Antibody binder design against a DUF3253 domain-containing protein

The target, a DUF3253 domain-containing protein from Pseudomonadota: MTSTRYVERILELLAQRDSGKPICPSEVLPVEERKDKVKMEEVREAARGLERKGEIEITQKGRAVDPKSIKGPIRLRLKK

The starting antibody Fv, with VH and VL each numbered sequentially: VH: QVQLQQPGAELVKPGASVKLSCKASGYTLTGSWIHWVKQRPGRGLEWIGRIIPGGVFIKYNEKFKSKATLTVDKPSSTAYMQLSSLTSEDSAVYYCARLLVSTDFVLDYWGQGTTVTVSS VL: QAVVTQESALTTSPGETVTLTCRSSTGAITDDHLPNWVQEKPDHLFTGLIGGTSYRAPGVPARFSGSLIGNKAALTITGAQTEDEAIYFCALITDEYTVFGGGTKLTVL

Here is the predicted structure of the unmutated complex.
Amino acid sequence: MTSTRYVERILELLAQRDSGKPICPSEVLPVEERKDKVKMEEVREAARGLERKGEIEITQKGRAVDPKSIKGPIRLRLKK
Amino acid sequence: QVQLQQPGAELVKPGASVKLSCKASGYTLTGSWIHWVKQRPGRGLEWIGRIIPGGVFIKYNEKFKSKATLTVDKPSSTAYMQLSSLTSEDSAVYYCARLLVSTDFVLDYWGQGTTVTVSS
Amino acid sequence: QAVVTQESALTTSPGETVTLTCRSSTGAITDDHLPNWVQEKPDHLFTGLIGGTSYRAPGVPARFSGSLIGNKAALTITGAQTEDEAIYFCALITDEYTVFGGGTKLTVL
Repeated sequence: MTSTRYVERILELLAQRDSGKPICPSEVLPVEERKDKVKMEEVREAARGLERKGEIEITQKGRAVDPKSIKGPIRLRLKK
Repeated sequence: QVQLQQPGAELVKPGASVKLSCKASGYTLTGSWIHWVKQRPGRGLEWIGRIIPGGVFIKYNEKFKSKATLTVDKPSSTAYMQLSSLTSEDSAVYYCARLLVSTDFVLDYWGQGTTVTVSS
Repeated sequence: QAVVTQESALTTSPGETVTLTCRSSTGAITDDHLPNWVQEKPDHLFTGLIGGTSYRAPGVPARFSGSLIGNKAALTITGAQTEDEAIYFCALITDEYTVFGGGTKLTVL
């Protein structure tokens, strides 16, 4: 199940960000929660849900990537 | 001191359009959703839609998709709702309300509402 | 589309504890529905009390609390006061929609 709280926080952060600039998934969580691996995975699942709906892009090193094959840090951004 | 300021009344003719304003003050508009809600006597509250400042993300109640258009002007900290093709069914009080993530998604502040009267 | 149902009216007395409930036609209400409670006082004065199930907005009296009880969202007023006489709306918020209940008129005699 995609978390409504995390979906809304992703959209809020992206709306605040300068045009086209990405966010890190950890920015969705309060600093004290960022080491919680369960919550971090829930954030990533919310991001994948938004990407499937065509509302955001998941990128690595500035390029859109297949979420299922990603290893390493990712970024979330508005679709162009 | 957070306020959502709405005009008190709008008198409009059937078939016309009206653009309702909701001016935010006392906080930074960015990062919060503005919701729009319709109230008719005896009919409770109907959710129209929501928009986040910058206008990037908008959601509508399907019932209102062809009736309402939501926009935001960030420089003036003002959200707008345009209602089109007005009929008597659109006579109502319309509210804007803030949804804020940092208060764990409370609809905490509401405008005083704009009474729209559609009459010939 | 979800239909949200609330008691149409409840009567209580000053000092009593009263619980208002909110039920969804689509099933159990969860934390992920971000249950909200909003108070309407005369002259269309709307104030948000509770969001995210149980988070009390700043400045809201501590006698107001939110919870999940079984399949419902609940607003409990512990030690009701005469100024709590109002209409209380429940709202459910998801990433796709927001829906309001029909409202509960609370009378404090």

All structures and binding outcomes here are computed, not measured.

Would you expect VH G31L to loosen the binder's hold on the target? Yes, the predicted hold is far looser. Gly31, in CDR-H1, only grazes the target's Glu12 and Gln16, and with leucine there the model finds no convincing binding pose. Glycine has no side chain, so it may fit where the loop comes too near the target helix for a leucine.

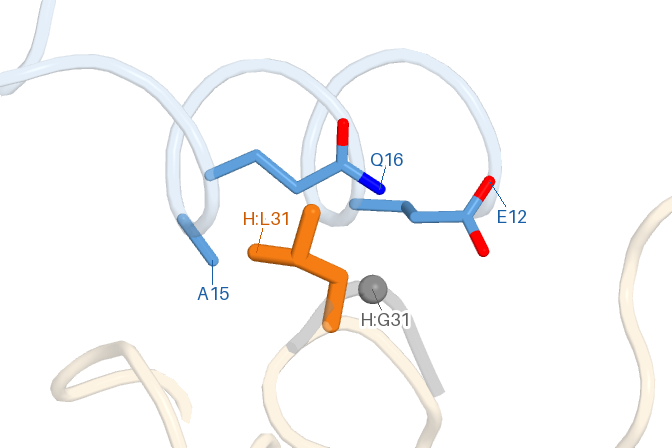
VH G31L laid onto the earlier design's pose, with the old residue gray, the new side chain orange and target Glu12, Ala15 and Gln16 blue. Throughout, dashed lines are the polar contacts of just the one model drawn; the text counts only contacts that most of the models share.

Is VH L29F deleterious to binding? No, it is predicted to be advantageous, and this candidate becomes the parent sequence. Neither leucine nor phenylalanine at this CDR-H1 position keeps a steady contact with the target, and VH Val56 even loses its packing against target Leu78. The contacts do not explain the gain, though the ring might support the loop from within.

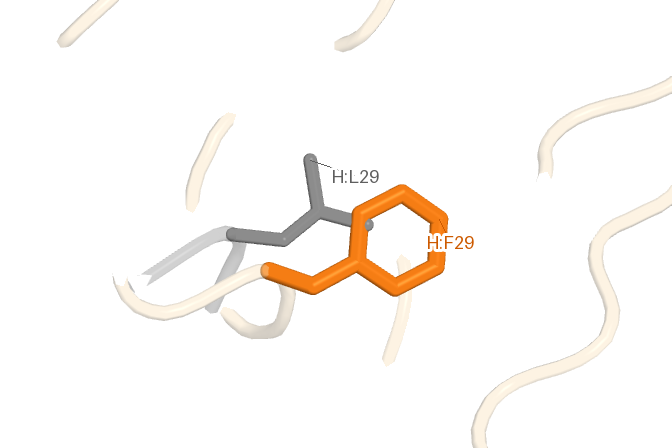
VH L29F, with no target residue near enough to draw.

Should the VH F57I candidate bind worse than the parent sequence? Yes, it is expected to bind worse. In CDR-H2, Phe57 rests against both Leu11 and Leu78 of the target, whereas isoleucine reaches only Leu11. A salt bridge from VL Asp31 to target Arg5 also disappears. Being hydrophobic seems insufficient here: spanning the two leucines probably takes the reach of a ring.

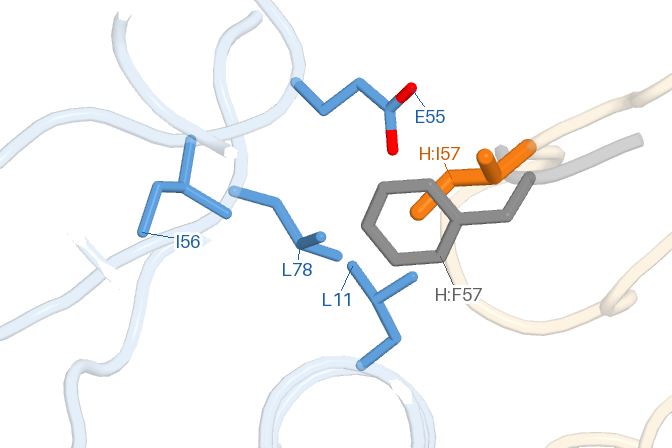
VH F57I with target Leu11, Glu55, Ile56 and Leu78.

How does VH I52R stack up against the parent sequence? Far behind it in predicted binding. Ile52, in CDR-H2, lies against Glu12 and Ala15 on the target helix, and the arginine candidate has no reliable pose. A positive charge near a glutamate looks attractive, but the long side chain may not fit a space that compact isoleucine fills.

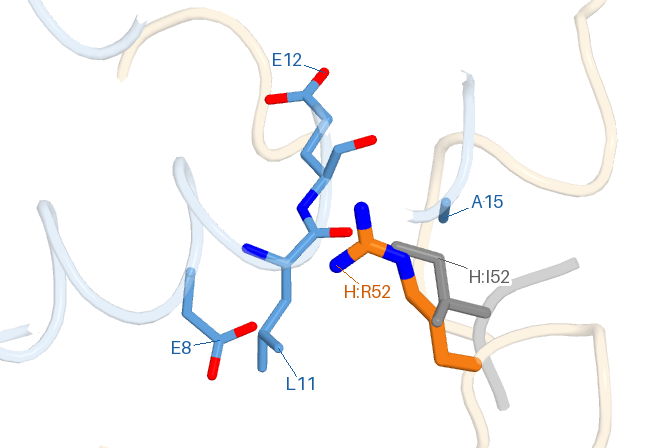
VH I52R with target Glu8, Leu11, Glu12 and Ala15.

How does VH S102V compare with the parent sequence in affinity? It is predicted to fall far short. Ser102, in CDR-H3, just brushes target Glu12, and with valine the complex cannot be modelled with confidence. So faint a contact does little to explain the loss, but a small polar residue may suit the neighboring carboxylate better than a bulkier, nonpolar one.

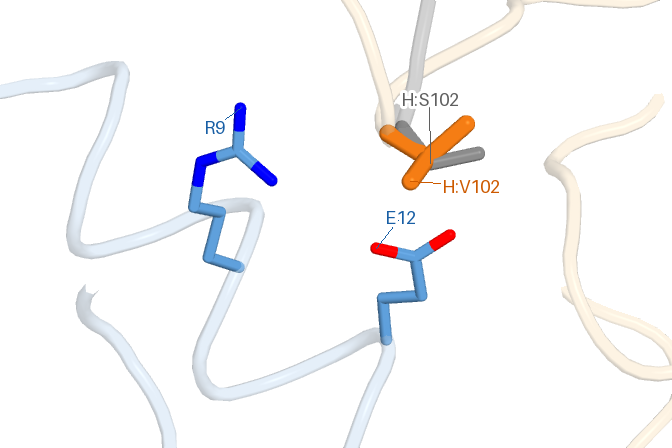
VH S102V with target Arg9 and Glu12.

Would you expect VL D32W to weaken the binder's grip? Yes, in the model it weakens greatly. Asp32, in CDR-L1, sits against target Ser3 and Thr4 and hydrogen-bonds to Thr4 through both backbone and side chain. Tryptophan leaves no credible pose. Aspartate is well suited to accepting hydrogen bonds at the start of a helix, a job that a large indole ring probably cannot take over.

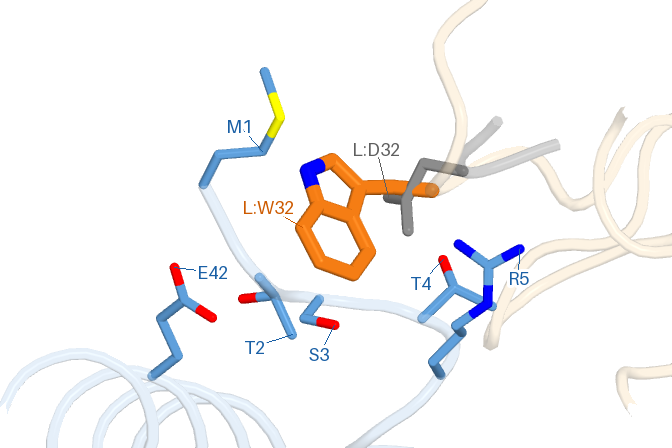
VL D32W with target Met1, Thr2, Ser3, Thr4, Arg5 and Glu42.

Does VL G52E harm binding? Yes, severely, according to the prediction. Gly52, in CDR-L2, uses its backbone to hydrogen-bond with target Arg5, and the glutamate candidate has no dependable pose. Although glutamate could in principle pair with arginine, adding a side chain may block the close approach that the backbone bond needs.

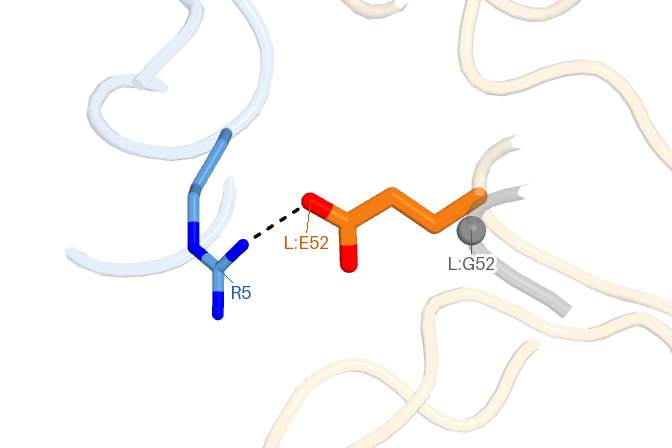
VL G52E with target Arg5.

Should VL E96T bind worse than the parent sequence? No, it is predicted to bind about the same, and the parent stays. Glu96, in CDR-L3, forms a salt bridge with target Lys53 but also sits near the like charge of target Glu55. Threonine hardly reaches Lys53, and VH Ile52 loses contact with target Glu12. Giving up an attraction and a repulsion together may roughly balance out.

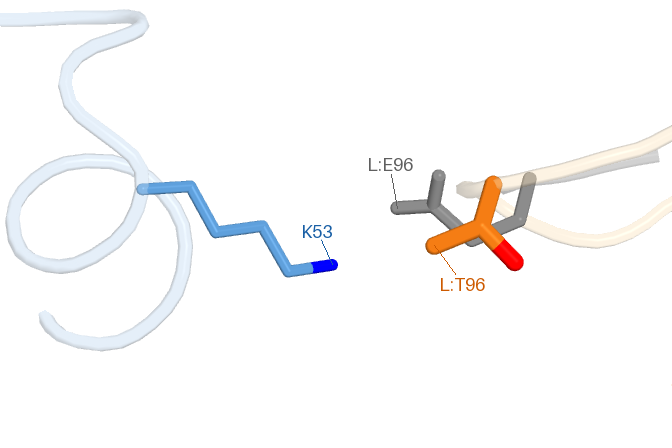
VL E96T with target Lys53.

Where does VL T94Q stand against the parent sequence? Roughly level in computed binding, so it is not carried forward. Threonine and glutamine at this CDR-L3 position both merely skim target Thr4 and Glu8. Elsewhere, VH Lys59 comes near the like-charged target Lys53. The longer polar side chain seems to be tolerated without finding anything new to hold.

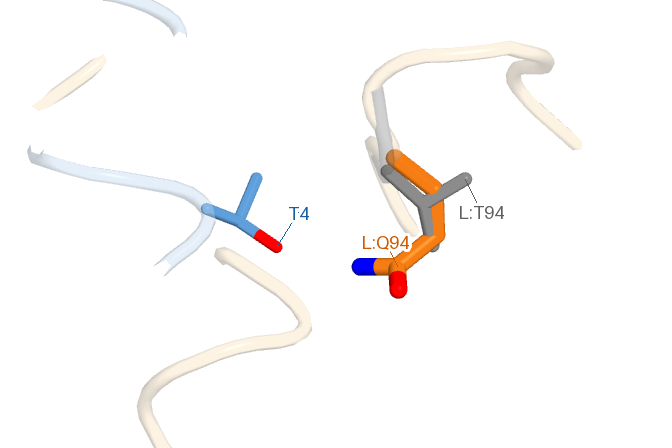
VL T94Q with target Thr4.

How does the affinity of VH I52F compare with the parent's? The prediction puts it far lower. Isoleucine's packing on target Glu12 and Ala15 gives way to a complex with no trustworthy pose. Since hydrophobic phenylalanine fares as poorly as charged arginine, the likelier constraint at this position is size or shape.

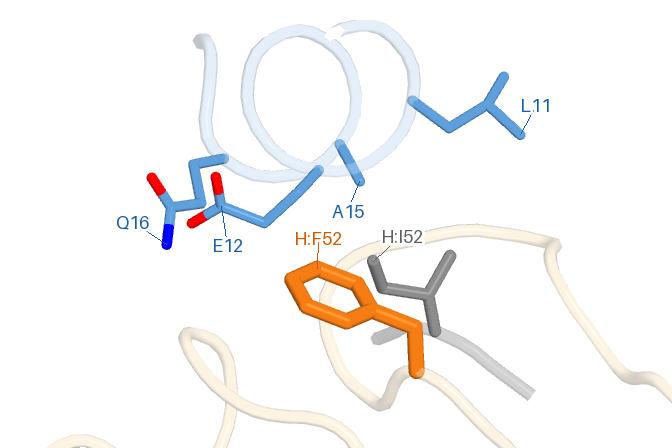
VH I52F with target Leu11, Glu12, Ala15 and Gln16.

Would you expect VH G31L together with VL D32N to loosen the hold? Yes, the modelled hold is much looser. Gly31's light touches on target Glu12, Ala15 and Gln16 and Asp32's hydrogen bonds to target Thr4 are replaced by no clear pose at all. Asparagine keeps aspartate's size while dropping its charge, but G31L alone already caused a large predicted loss, so D32N cannot be judged from this pair.

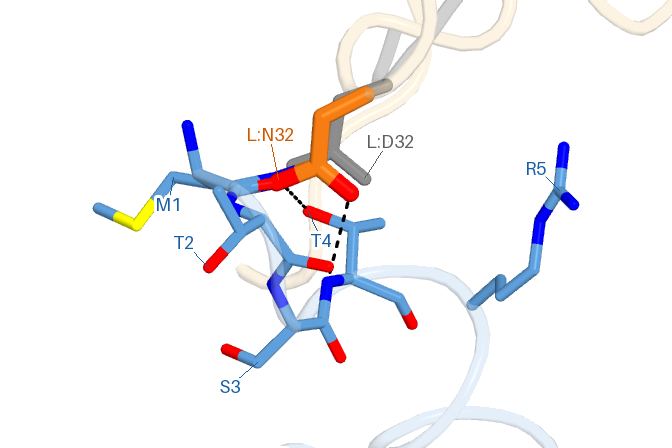
VL D32N with target Met1, Thr2, Ser3, Thr4 and Arg5.

Is VH S102L deleterious to binding? Yes, it is predicted to be strongly so. Serine's glancing contact with target Glu12 again gives way to an uncertain pose. Leucine and valine branch at different points yet fare alike, which suggests that added nonpolar bulk is the trouble. A residue that scarcely meets the target is not necessarily free to change.

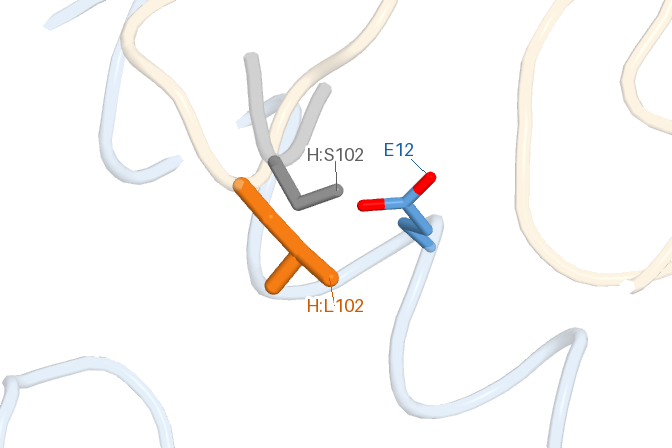
VH S102L with target Glu12.

Should a candidate with VH F105Y and VL E96V bind worse than the parent sequence? Yes, weaker binding is predicted. In CDR-H3, tyrosine keeps Phe105's packing on target Arg5 and Glu8 and adds a hydrogen bond to the Arg5 backbone, while valine gives up Glu96's salt bridge to target Lys53. Three other contacts go: VH Trp33 with target Leu11, VH Ile52 with target Glu12, and the backbone bond from VL Asp31 to target Arg5. The new hydrogen bond may come at the cost of a shifted fit, but neither edit can be blamed alone.

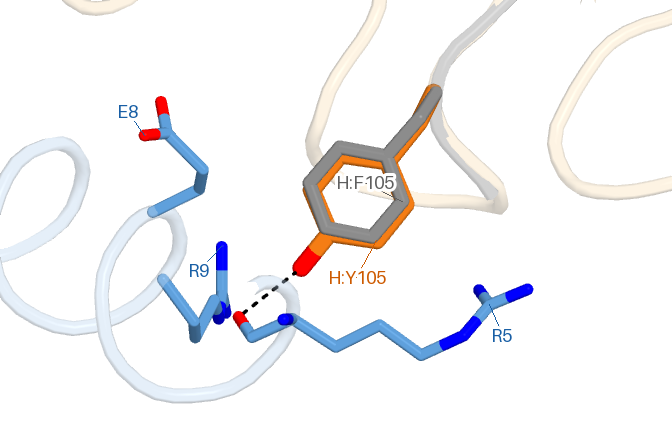
VH F105Y with target Arg5, Glu8 and Arg9.

How does VL D95S stack up against the parent sequence? Ahead of it in predicted binding, and it becomes the new parent. Asp95, in CDR-L3, rests on target Val7 and forms a salt bridge with target Lys53. Serine keeps the Val7 contact and drops the bridge. A small, neutral polar group may be more comfortable than a carboxylate beside that hydrophobic valine, especially with target Glu8 nearby.

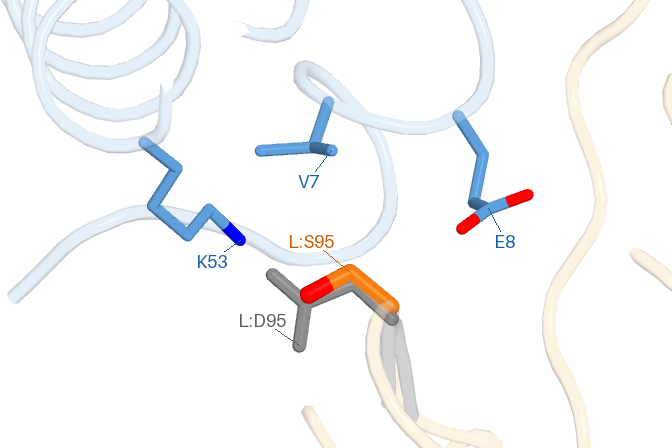
VL D95S with target Val7, Glu8 and Lys53.

How does VH F105I combined with VL A57L compare with the parent in affinity? It is predicted to outperform the parent, and both edits are carried forward. Phe105 lies against target Arg5 and Glu8, while isoleucine keeps only Glu8, and VH Val101 gains a contact with that same glutamate. Position 57, in CDR-L2, has no stable target contact before or after. CDR-H3 may settle better around Glu8, but the gain belongs to the pair, since neither edit is tested alone.

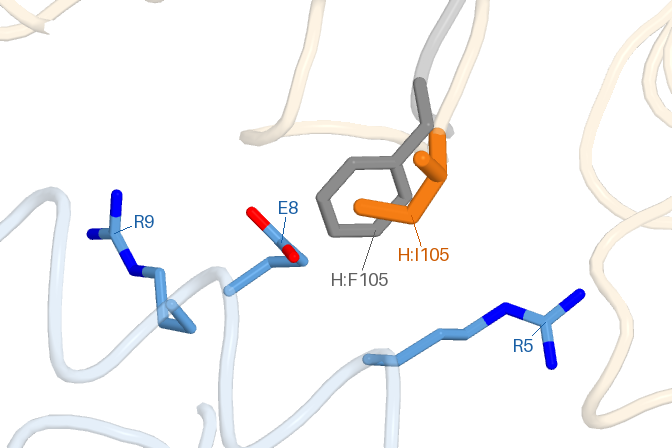
VH F105I with target Arg5, Glu8 and Arg9.

Would you expect VL S95G to loosen the hold? Yes, it is predicted to loosen. In the current parent, Ser95 hydrogen-bonds to target Lys53. Glycine loses that bond and only grazes target Thr4 and Glu8, although VH Asp104 gains packing against target Arg5. With serine ahead of both aspartate and glycine, this position appears to prefer a small, uncharged side chain that can still hydrogen-bond.

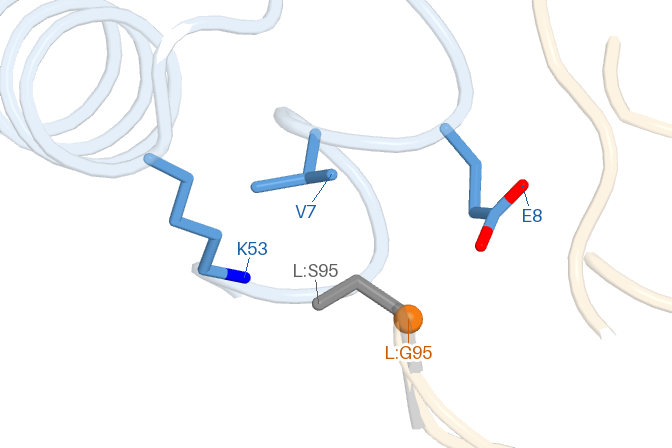
VL S95G with target Val7, Glu8 and Lys53.

Is VH G55D together with VH S102M deleterious to binding? Yes, the predicted loss is large. In CDR-H2, Gly55 scarcely meets target Ala15, whereas aspartate presses against target Ser19 and Leu78. Methionine loses Ser102's faint contacts with target Arg9 and Glu12, and VH Trp33 comes away from target Leu11. A charge beside a leucine could be costly, and methionine is another large nonpolar residue at position 102, but the two effects cannot be separated.

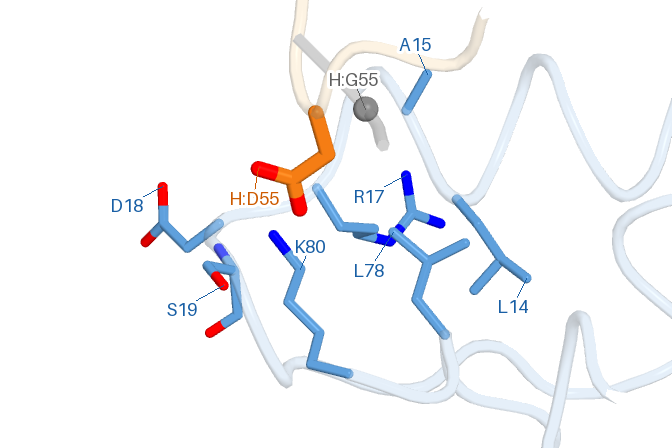
VH G55D with target Leu14, Ala15, Ser19 and Leu78.

The best design overall carries VH L29F and F105I with VL A57L and D95S. It is predicted to bind far better than the starting design, with moderate confidence in the modelled interface.

Its sequence: VH: QVQLQQPGAELVKPGASVKLSCKASGYTFTGSWIHWVKQRPGRGLEWIGRIIPGGVFIKYNEKFKSKATLTVDKPSSTAYMQLSSLTSEDSAVYYCARLLVSTDIVLDYWGQGTTVTVSS VL: QAVVTQESALTTSPGETVTLTCRSSTGAITDDHLPNWVQEKPDHLFTGLIGGTSYRLPGVPARFSGSLIGNKAALTITGAQTEDEAIYFCALITSEYTVFGGGTKLTVL

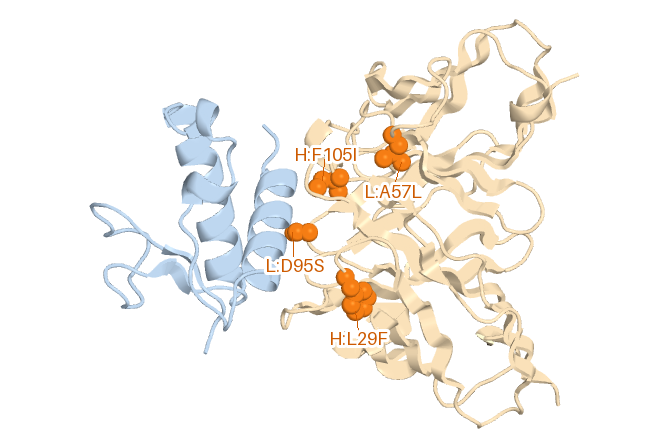
The final complex, with the target pale blue, the binder pale orange and the side chains that differ from the start as orange spheres.

What does this target want from a binder? The predictions favor a close fit along its first helix. At the helix's start, VL Asp32 hydrogen-bonds to target Ser3 and Thr4, and VL Leu34 lies against target Thr4 and Arg5. That arginine is met by two acids, VH Asp104 and VL Asp31, and by the backbone of VL Gly52. Target Glu8 takes a salt bridge from VH Arg50, a hydrogen bond from VH Trp33, and aliphatic packing from VH Val101 and Ile105.

Farther along, the predictions favor compact VH Ile52 against target Ala15 and aromatic VH Phe57 across target Leu11 and Leu78. At the edge, VH Lys59 pairs with target Glu55, while target Lys53 is served by small, neutral VL Ser95 and by VL Glu96, whose charge appears dispensable. Away from the target, phenylalanine is favored over leucine at VH 29.

Above all, the predictions argue against added bulk at VH Gly31, Ile52 and Ser102 and at VL Asp32 and Gly52, even where a new side chain offers a complementary charge. They also disfavor trading the ring at VH 57 for isoleucine or stripping VL 95 down to glycine.